# Tuning an antibody Fv against a DUF465 domain-containing protein

Target, a DUF465 domain-containing protein from Alphaproteobacteria: MDEKSEQQARLAELKDQHRSLDDAIADMKAAPGDSLLEIQRLKKEKLSLRDGITRLEAILFPDIIA

Starting Fv: VH: QVQLQQSGAEVKKPGSSVKVSCKASGGTFYRLAFSWVRQAPGQGLEWMGGIDLIKGTTNYAQKFQGRVTITADESTSTAYMELSSLRSEDTAVYYCAQDRPRLYDMDYWGKGTLVTVSS VL: SYVLTQPPSASGTPGQRVAISCSGSNSNGGKLLIHWYQQLPGAAPKLLIYSHRRRPSGVPDRFSGSNSGTSASLAISRLQSEDEADYYCAAADISEDTLVFGGGTKVTVL

Predicted starting complex, target first:
Amino acid sequence: MDEKSEQQARLAELKDQHRSLDDAIADMKAAPGDSLLEIQRLKKEKLSLRDGITRLEAILFPDIIA
Amino acid sequence: QVQLQQSGAEVKKPGSSVKVSCKASGGTFYRLAFSWVRQAPGQGLEWMGGIDLIKGTTNYAQKFQGRVTITADESTSTAYMELSSLRSEDTAVYYCAQDRPRLYDMDYWGKGTLVTVSS
Amino acid sequence: SYVLTQPPSASGTPGQRVAISCSGSNSNGGKLLIHWYQQLPGAAPKLLIYSHRRRPSGVPDRFSGSNSGTSASLAISRLQSEDEADYYCAAADISEDTLVFGGGTKVTVL
Repeated sequence: MDEKSEQQARLAELKDQHRSLDDAIADMKAAPGDSLLEIQRLKKEKLSLRDGITRLEAILFPDIIA
Repeated sequence: QVQLQQSGAEVKKPGSSVKVSCKASGGTFYRLAFSWVRQAPGQGLEWMGGIDLIKGTTNYAQKFQGRVTITADESTSTAYMELSSLRSEDTAVYYCAQDRPRLYDMDYWGKGTLVTVSS
Repeated sequence: SYVLTQPPSASGTPGQRVAISCSGSNSNGGKLLIHWYQQLPGAAPKLLIYSHRRRPSGVPDRFSGSNSGTSASLAISRLQSEDEADYYCAAADISEDTLVFGGGTKVTVL
């Protein structure tokens, strides 16, 4: 598998992980009770994934980002 | 697609240790969170512990604390589980799995490694 | 630590709806995410439902999950012979960073 195809697969995976965190945050907000600390942890993980997504998009699609 | 390739079956004597490997392969991969789950013959699933290389953390089920060590090698995308002081009740299939983020929604699983402990 | 309780077995005929309960006994439990796993005979477990009710890609919509406060439930509608398997609930404790499986439910299609 060439490097570009590997980076495209990694980008798709990171986006899937980001959506999974969105789902978890939404479900914790909808549940009864206080989940503030758990939601803050998940948001921090989401920011880390967003940073990775942004770097890969810059590598793969430089004209779109610039 | 990510595939998890586990090391082969092992036969061990009581009191010894076993180290099972789990290599993630199949193209570009970013999931660096591994869990280990075992299943004794005819029994249910039992979570042993996991490692998150993004955060640099490990965590173990209380039952296995002190006997299990989970490590990983980022450069080879390989996780390891070592179980020490083996007893006959440790005979089980040992699965590795990866979750998407560290939420334990484990959608990639290895095929399992049979570890048999007998005298 | 807490225990997840599932019925040991459940059965139905093709076309029926089968529901499997999953309840916890820990009064001090944190906020939990409930997942469901299917294990076909001789196979590794497969993620069936995540985060209480969400289906991964490729899981048919006849599988649904719910959570009503103190217990979770997996429902299999339009039961088919290939649904004969063991089903496990799992509780992810995000604050403690741990996972616990229920004891499993063997579903038989009559």

The site was a largely helical, acidic surface. It included Glu13, Asp16, Asp23, Asp27, Glu38 and Glu45, hydrophobic Leu21, Ala24, Met28 and Leu42, basic Arg41, and a loop from Ala31 to Ser35.

All structures and binding effects here were computed, not measured. H: and L: mark the antibody's heavy and light chains, each numbered sequentially, and unprefixed residues belong to the target. Each variant was built on, and compared with, the best design so far.

## H:R100F/H:P101Y

In CDR-H3, H:Arg100 formed a salt bridge with Asp16 and lay against Gln17 and Ser20, while H:Pro101 touched Gln17, Ser20 and Leu21. The pair was predicted to diminish binding and was dropped. No reliable pose emerged, but losing both a charge pair and proline's rigidity could explain the result.

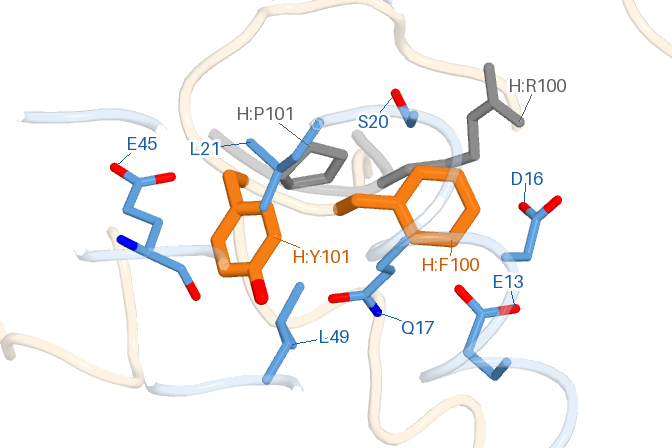
H:R100F/H:P101Y overlaid on the earlier pose near Asp16, Gln17 and Leu21, with old side chains gray, new ones orange and target residues blue. These views use one predicted model apiece and draw its polar contacts as dashes; the description keeps to bonds found in a majority of the models.

## H:Y30F/H:I54T

H:Tyr30 in CDR-H1 rested on Arg10, and H:Ile54 in CDR-H2 grazed Ser48. These changes were predicted to boost binding and were kept. Neither new residue made much contact, though H:Arg100 now packed against Asp16 and L:Leu33 against Ala24. Any benefit was probably indirect.

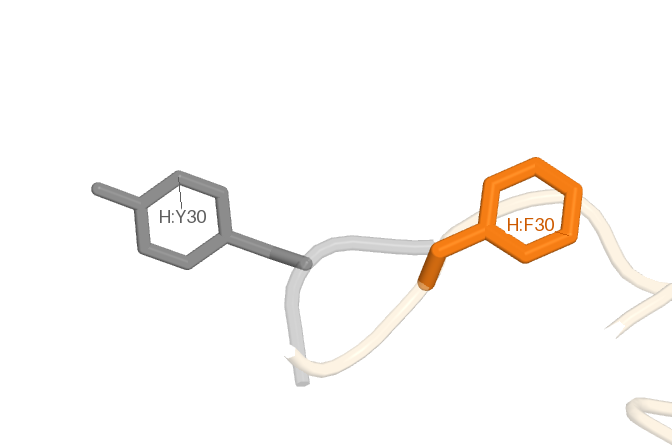
H:Y30F, with the old binder overlaid on the new pose.

## H:P101D/L:R53E

H:Pro101 sat against Gln17, Ser20 and Leu21, and L:Arg53 in CDR-L2 paired with Asp27. Predicted binding diminished sharply, so neither change stayed. The pose was uncertain, but two added carboxylates were likely repelled by this acidic surface.

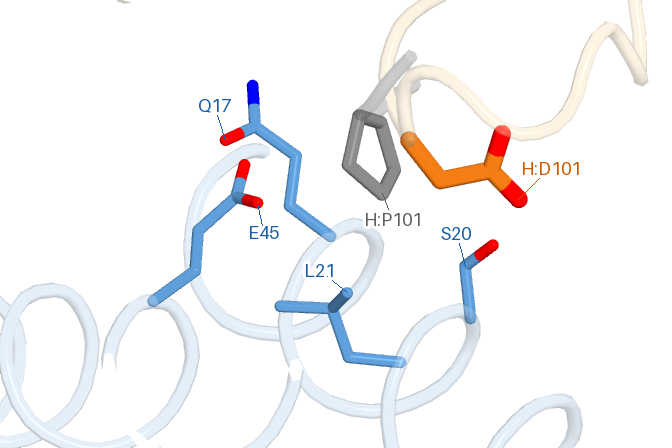
H:P101D overlaid on the earlier pose beside Gln17, Ser20 and Leu21.

## H:D105V/L:I94T

H:Asp105 in CDR-H3 hydrogen-bonded to Ser20. L:Ile94 in CDR-L3 touched Met28 and Glu38 and made a backbone hydrogen bond with Arg41. The variant was set aside because it was predicted to diminish binding. Its placement was unresolved, though valine's side chain cannot hydrogen-bond and threonine offers less hydrophobic surface.

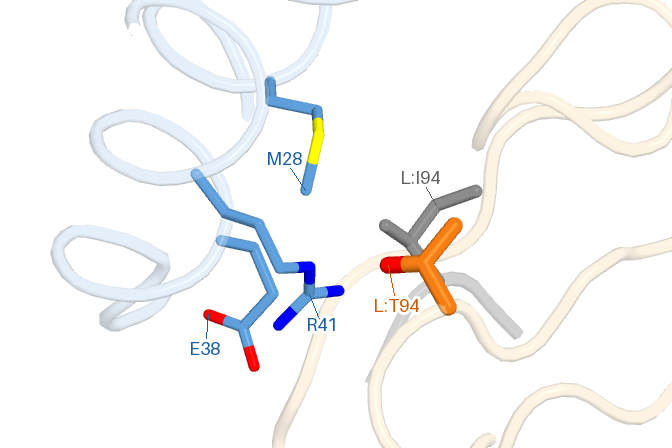
L:I94T overlaid on the earlier pose near Met28, Glu38 and Arg41.

## L:K31H/L:S51Y

L:Lys31 in CDR-L1 lay against Glu38, and L:Ser51 in CDR-L2 hydrogen-bonded to Asp27. Modelled binding diminished, and both changes were discarded. No dependable pose resulted. Histidine may have lacked lysine's reach, or tyrosine may have crowded Asp27.

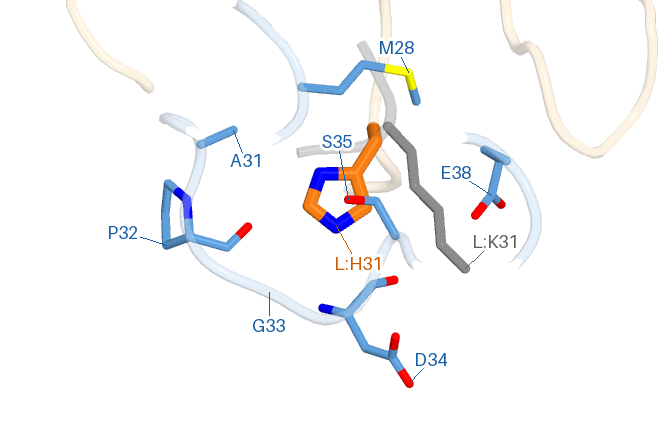
L:K31H near Met28, Glu38 and the Ala31–Ser35 loop.

## H:L103W/L:Y50R

H:Leu103 in CDR-H3 nestled among Ser20, Leu21, Ala24 and Leu42, while framework residue L:Tyr50 touched and hydrogen-bonded to Asp23. This pair was predicted to diminish binding greatly and was rejected. The model could not place it securely. Tryptophan may have been too large, and arginine would have sacrificed the ring's fit against Asp23.

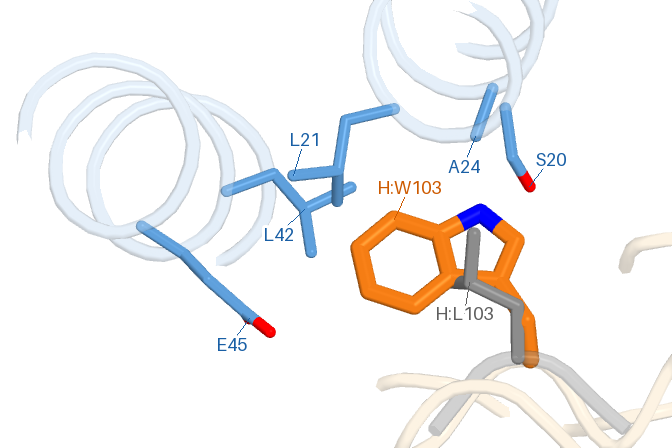
H:L103W overlaid on the earlier pose among Leu21, Ala24 and Leu42.

## H:D99Q/L:L32Y

Neither H:Asp99 in CDR-H3 nor L:Leu32 in CDR-L1 touched the target consistently. Changing them was predicted to boost binding, giving a new best design so far. H:Gln99 still made no steady contact, and L:Tyr32 only brushed Met28. However, H:Arg102 gained a salt bridge to Glu45, albeit close to Arg41, and L:Leu33 reached Met28, while H:Pro101 left Ser20 and Leu21. Removing a negative charge or reshaping the loops may have helped.

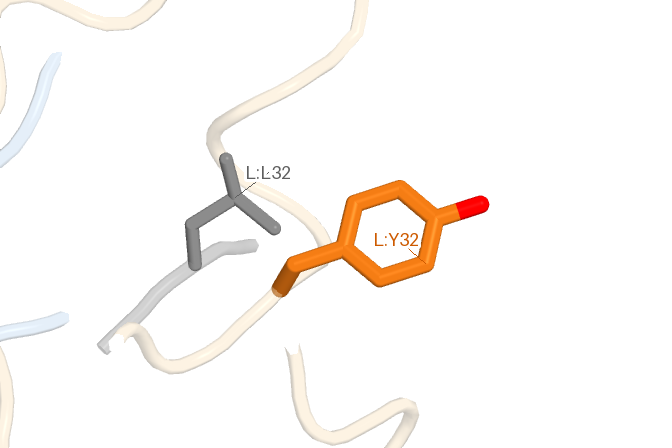
A close-up of L:L32Y.

## H:P101K/L:G30F

H:Pro101 now rested on Gln17, and L:Gly30 in CDR-L1 skimmed Met28 and the Pro32–Ser35 stretch. A large drop in predicted binding ruled this variant out. No trustworthy pose was found, but replacing proline and glycine could have distorted both loops.

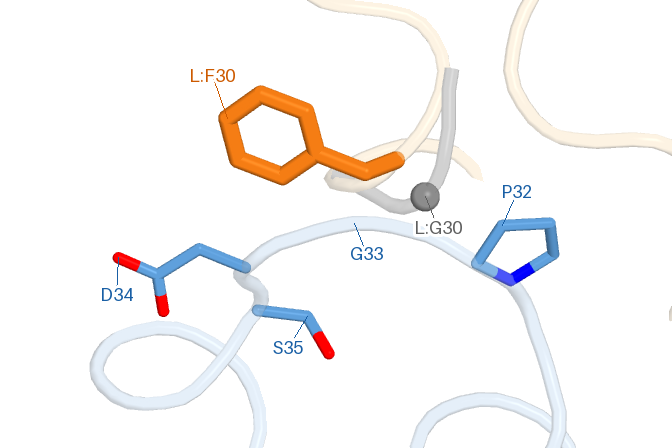
L:G30F beside Pro32, Gly33, Asp34 and Ser35.

## H:R31Y/L:S95T

H:Arg31 in CDR-H1 formed salt bridges with Glu13 and Asp16. L:Ser95 in CDR-L3 touched Leu37, hydrogen-bonded to Glu38 and made a backbone hydrogen bond with Arg41. The combination was predicted to diminish binding and went no further. L:Thr95 held Leu37 and Glu38 but lost the Arg41 bond, and H:Tyr31 had no steady contact. The missing salt bridges were a plausible cause, even though H:Arg100 picked up Glu13.

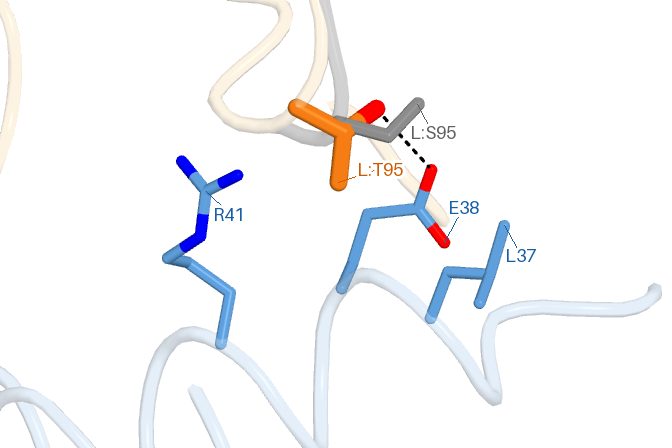
L:S95T with Leu37, Glu38 and Arg41.

## H:F30Y/H:R100F

H:Phe30 had no stable contact at this stage, whereas H:Arg100 paired with Asp16, hydrogen-bonded to Ser20, touched Gln17 and sat near like-charged Arg19. Predicted binding diminished steeply, and the changes were abandoned. As with the earlier H:R100F variant, no clear pose formed, suggesting that the arginine's polar bonds mattered.

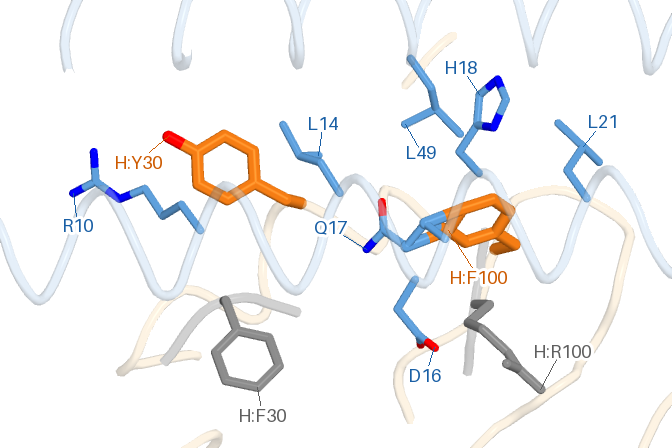
H:F30Y/H:R100F near Arg10, Asp16 and Gln17.

## H:R31K/L:S95Y

H:Arg31 still bridged Glu13 and Asp16, and L:Ser95 still met Leu37, Glu38 and Arg41. The model predicted greatly diminished binding, so both originals stayed. The pose was unreliable. Lysine keeps the charge but may not span two carboxylates as arginine can, and tyrosine may not have fitted.

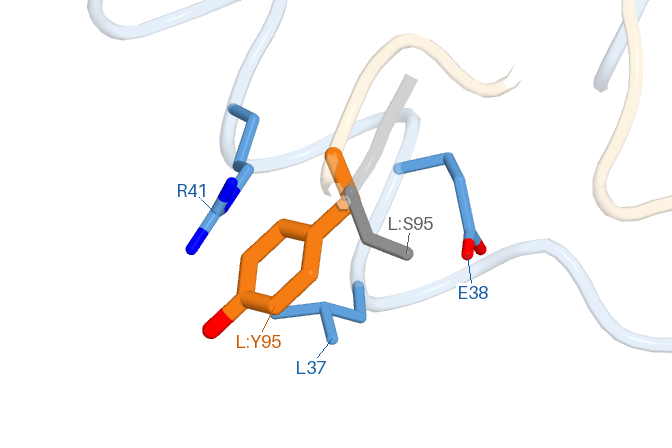
L:S95Y overlaid on the earlier pose near Leu37, Glu38 and Arg41.

## H:R102V/H:L103I

In CDR-H3, H:Arg102 paired with Glu45 but lay close to positively charged Arg41, and H:Leu103 touched Ser20 and Leu21. This variant was predicted to boost binding and became the best design so far. H:Val102 packed against both Arg41 and Glu45, while H:Ile103 lightly touched Ser20, Leu21, Ala24 and Leu42. Relief of repulsion may have outweighed losing the salt bridge and L:Ser95's backbone bond to Arg41.

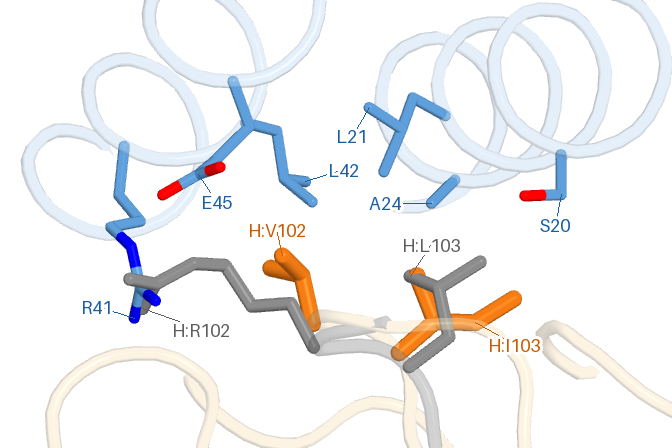
H:R102V/H:L103I with Leu21, Arg41, Leu42 and Glu45.

## H:V102K/L:L33Y

H:Val102 lay against Arg41 and Glu45, and L:Leu33 in CDR-L1 covered Ala24 and Met28. The pair was predicted to diminish binding severely and was not kept. No convincing pose emerged. Lysine probably restored the repulsion with Arg41, and tyrosine may have overfilled the hydrophobic patch.

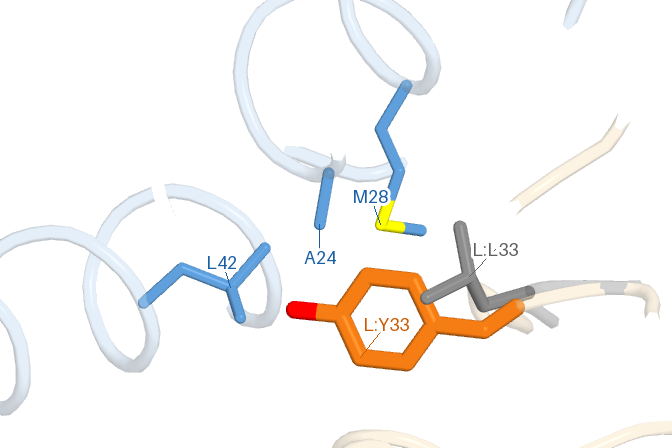
L:L33Y overlaid on the earlier pose near Ala24, Met28 and Leu42.

## L:K31R/L:R54K

L:Lys31 touched Glu38, and L:Arg54 in CDR-L2 bridged Asp23 and Asp27. Although both changes preserved charge, they were predicted to diminish binding heavily and were dropped. L:Arg31 gained a salt bridge to Glu38, but L:Lys54 reached only Asp23, and L:Tyr50 lost its hold on that residue. Weakening this network likely cost more than the new bridge supplied.

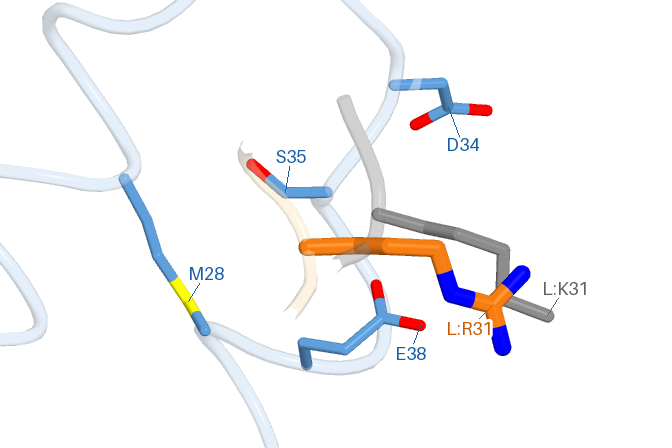
L:K31R near Met28, Asp34, Ser35 and Glu38.

## L:Y32I/L:S95G

L:Tyr32 brushed Met28, and L:Ser95 now only grazed Glu38 and Arg41. Predicted binding diminished substantially, leaving the best design so far unchanged. L:Ile32 had no steady contact and L:Gly95 only skimmed Glu38. H:Val102 also lost Arg41, and L:Leu33 lost Ala24. Such light direct contacts explained little, so the old residues may have supported their loops.

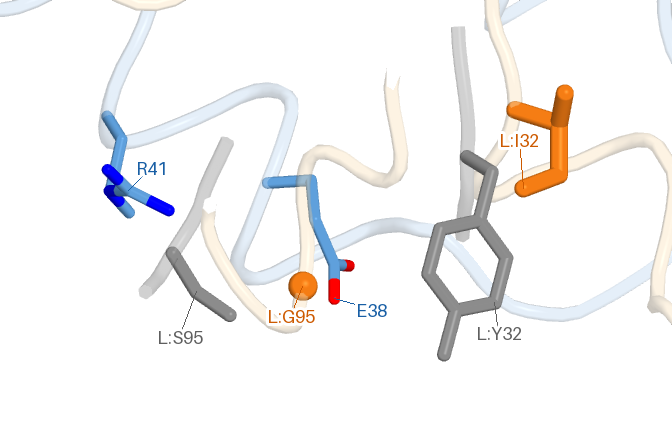
L:Y32I/L:S95G with Glu38 and Arg41.

## H:I103T/L:D97Y

H:Ile103 lightly touched Ser20, Leu21, Ala24 and Leu42, and L:Asp97 in CDR-L3 formed a salt bridge with Arg41. The variant was predicted to diminish binding by a wide margin and was discarded. The pose shifted: H:Thr103 lost Ala24 and Leu42, while L:Tyr97 packed against and hydrogen-bonded to Arg41. Reduced hydrophobic coverage and the lost charge pair could both have contributed.

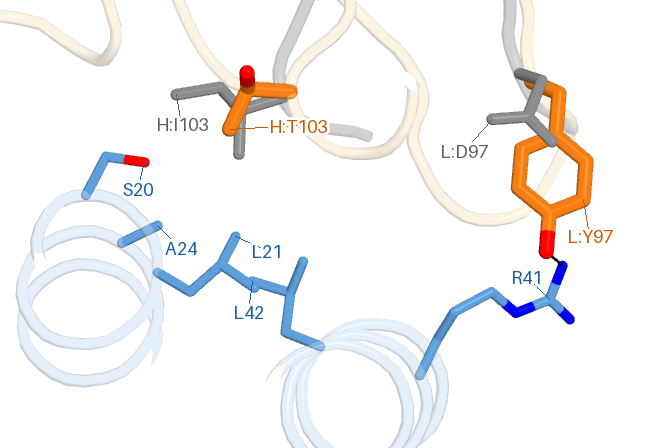
H:I103T/L:D97Y with Leu21, Ala24, Arg41 and Leu42.

## The overall best design

The best design carried H:Y30F/H:I54T/H:D99Q/H:R102V/H:L103I/L:L32Y. It had a confidently modelled interface and was predicted to bind far better than the starting Fv. The changes came in pairs, so none can be credited alone.

Final Fv: VH: QVQLQQSGAEVKKPGSSVKVSCKASGGTFFRLAFSWVRQAPGQGLEWMGGIDLTKGTTNYAQKFQGRVTITADESTSTAYMELSSLRSEDTAVYYCAQQRPVIYDMDYWGKGTLVTVSS VL: SYVLTQPPSASGTPGQRVAISCSGSNSNGGKYLIHWYQQLPGAAPKLLIYSHRRRPSGVPDRFSGSNSGTSASLAISRLQSEDEADYYCAAADISEDTLVFGGGTKVTVL

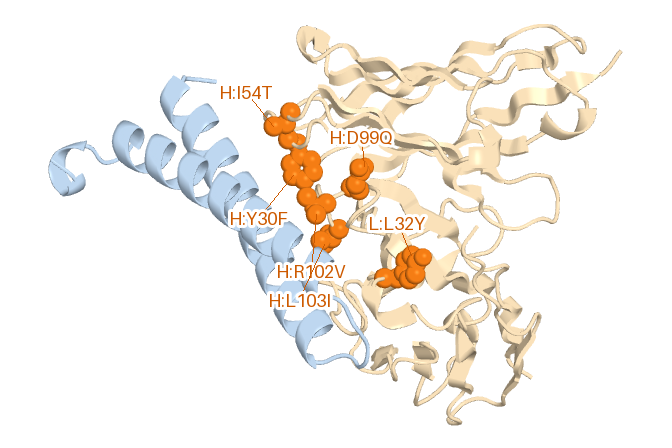
The final complex, with the target pale blue, the binder pale orange and changed side chains as orange spheres.

## What this target wants from a binder

The predictions favored arginines facing the acidic helix: H:Arg31 at Glu13, H:Arg100 at Asp16, and L:Arg53 and L:Arg54 at Asp27, with the latter also reaching Asp23. L:Tyr50 and L:Ser51 added hydrogen bonds there, while H:Lys55 paired with Glu45 and L:Lys31 lay against Glu38.

Around Arg41, they favored a small neutral H:Val102, an acidic L:Asp97 and the packing of L:Ile94. Moderately sized aliphatic side chains, L:Leu33 and H:Ile103, suited the hydrophobic patch, and H:Pro101 stayed against Gln17.

With the caveat that every change had a partner, the predictions argued against adding carboxylates opposite the acidic helix, placing positive charge at H:102, or putting bulky aromatics at L:33 or H:103. They also disfavored replacing H:Pro101 or swapping lysine for an arginine that bridged two acids.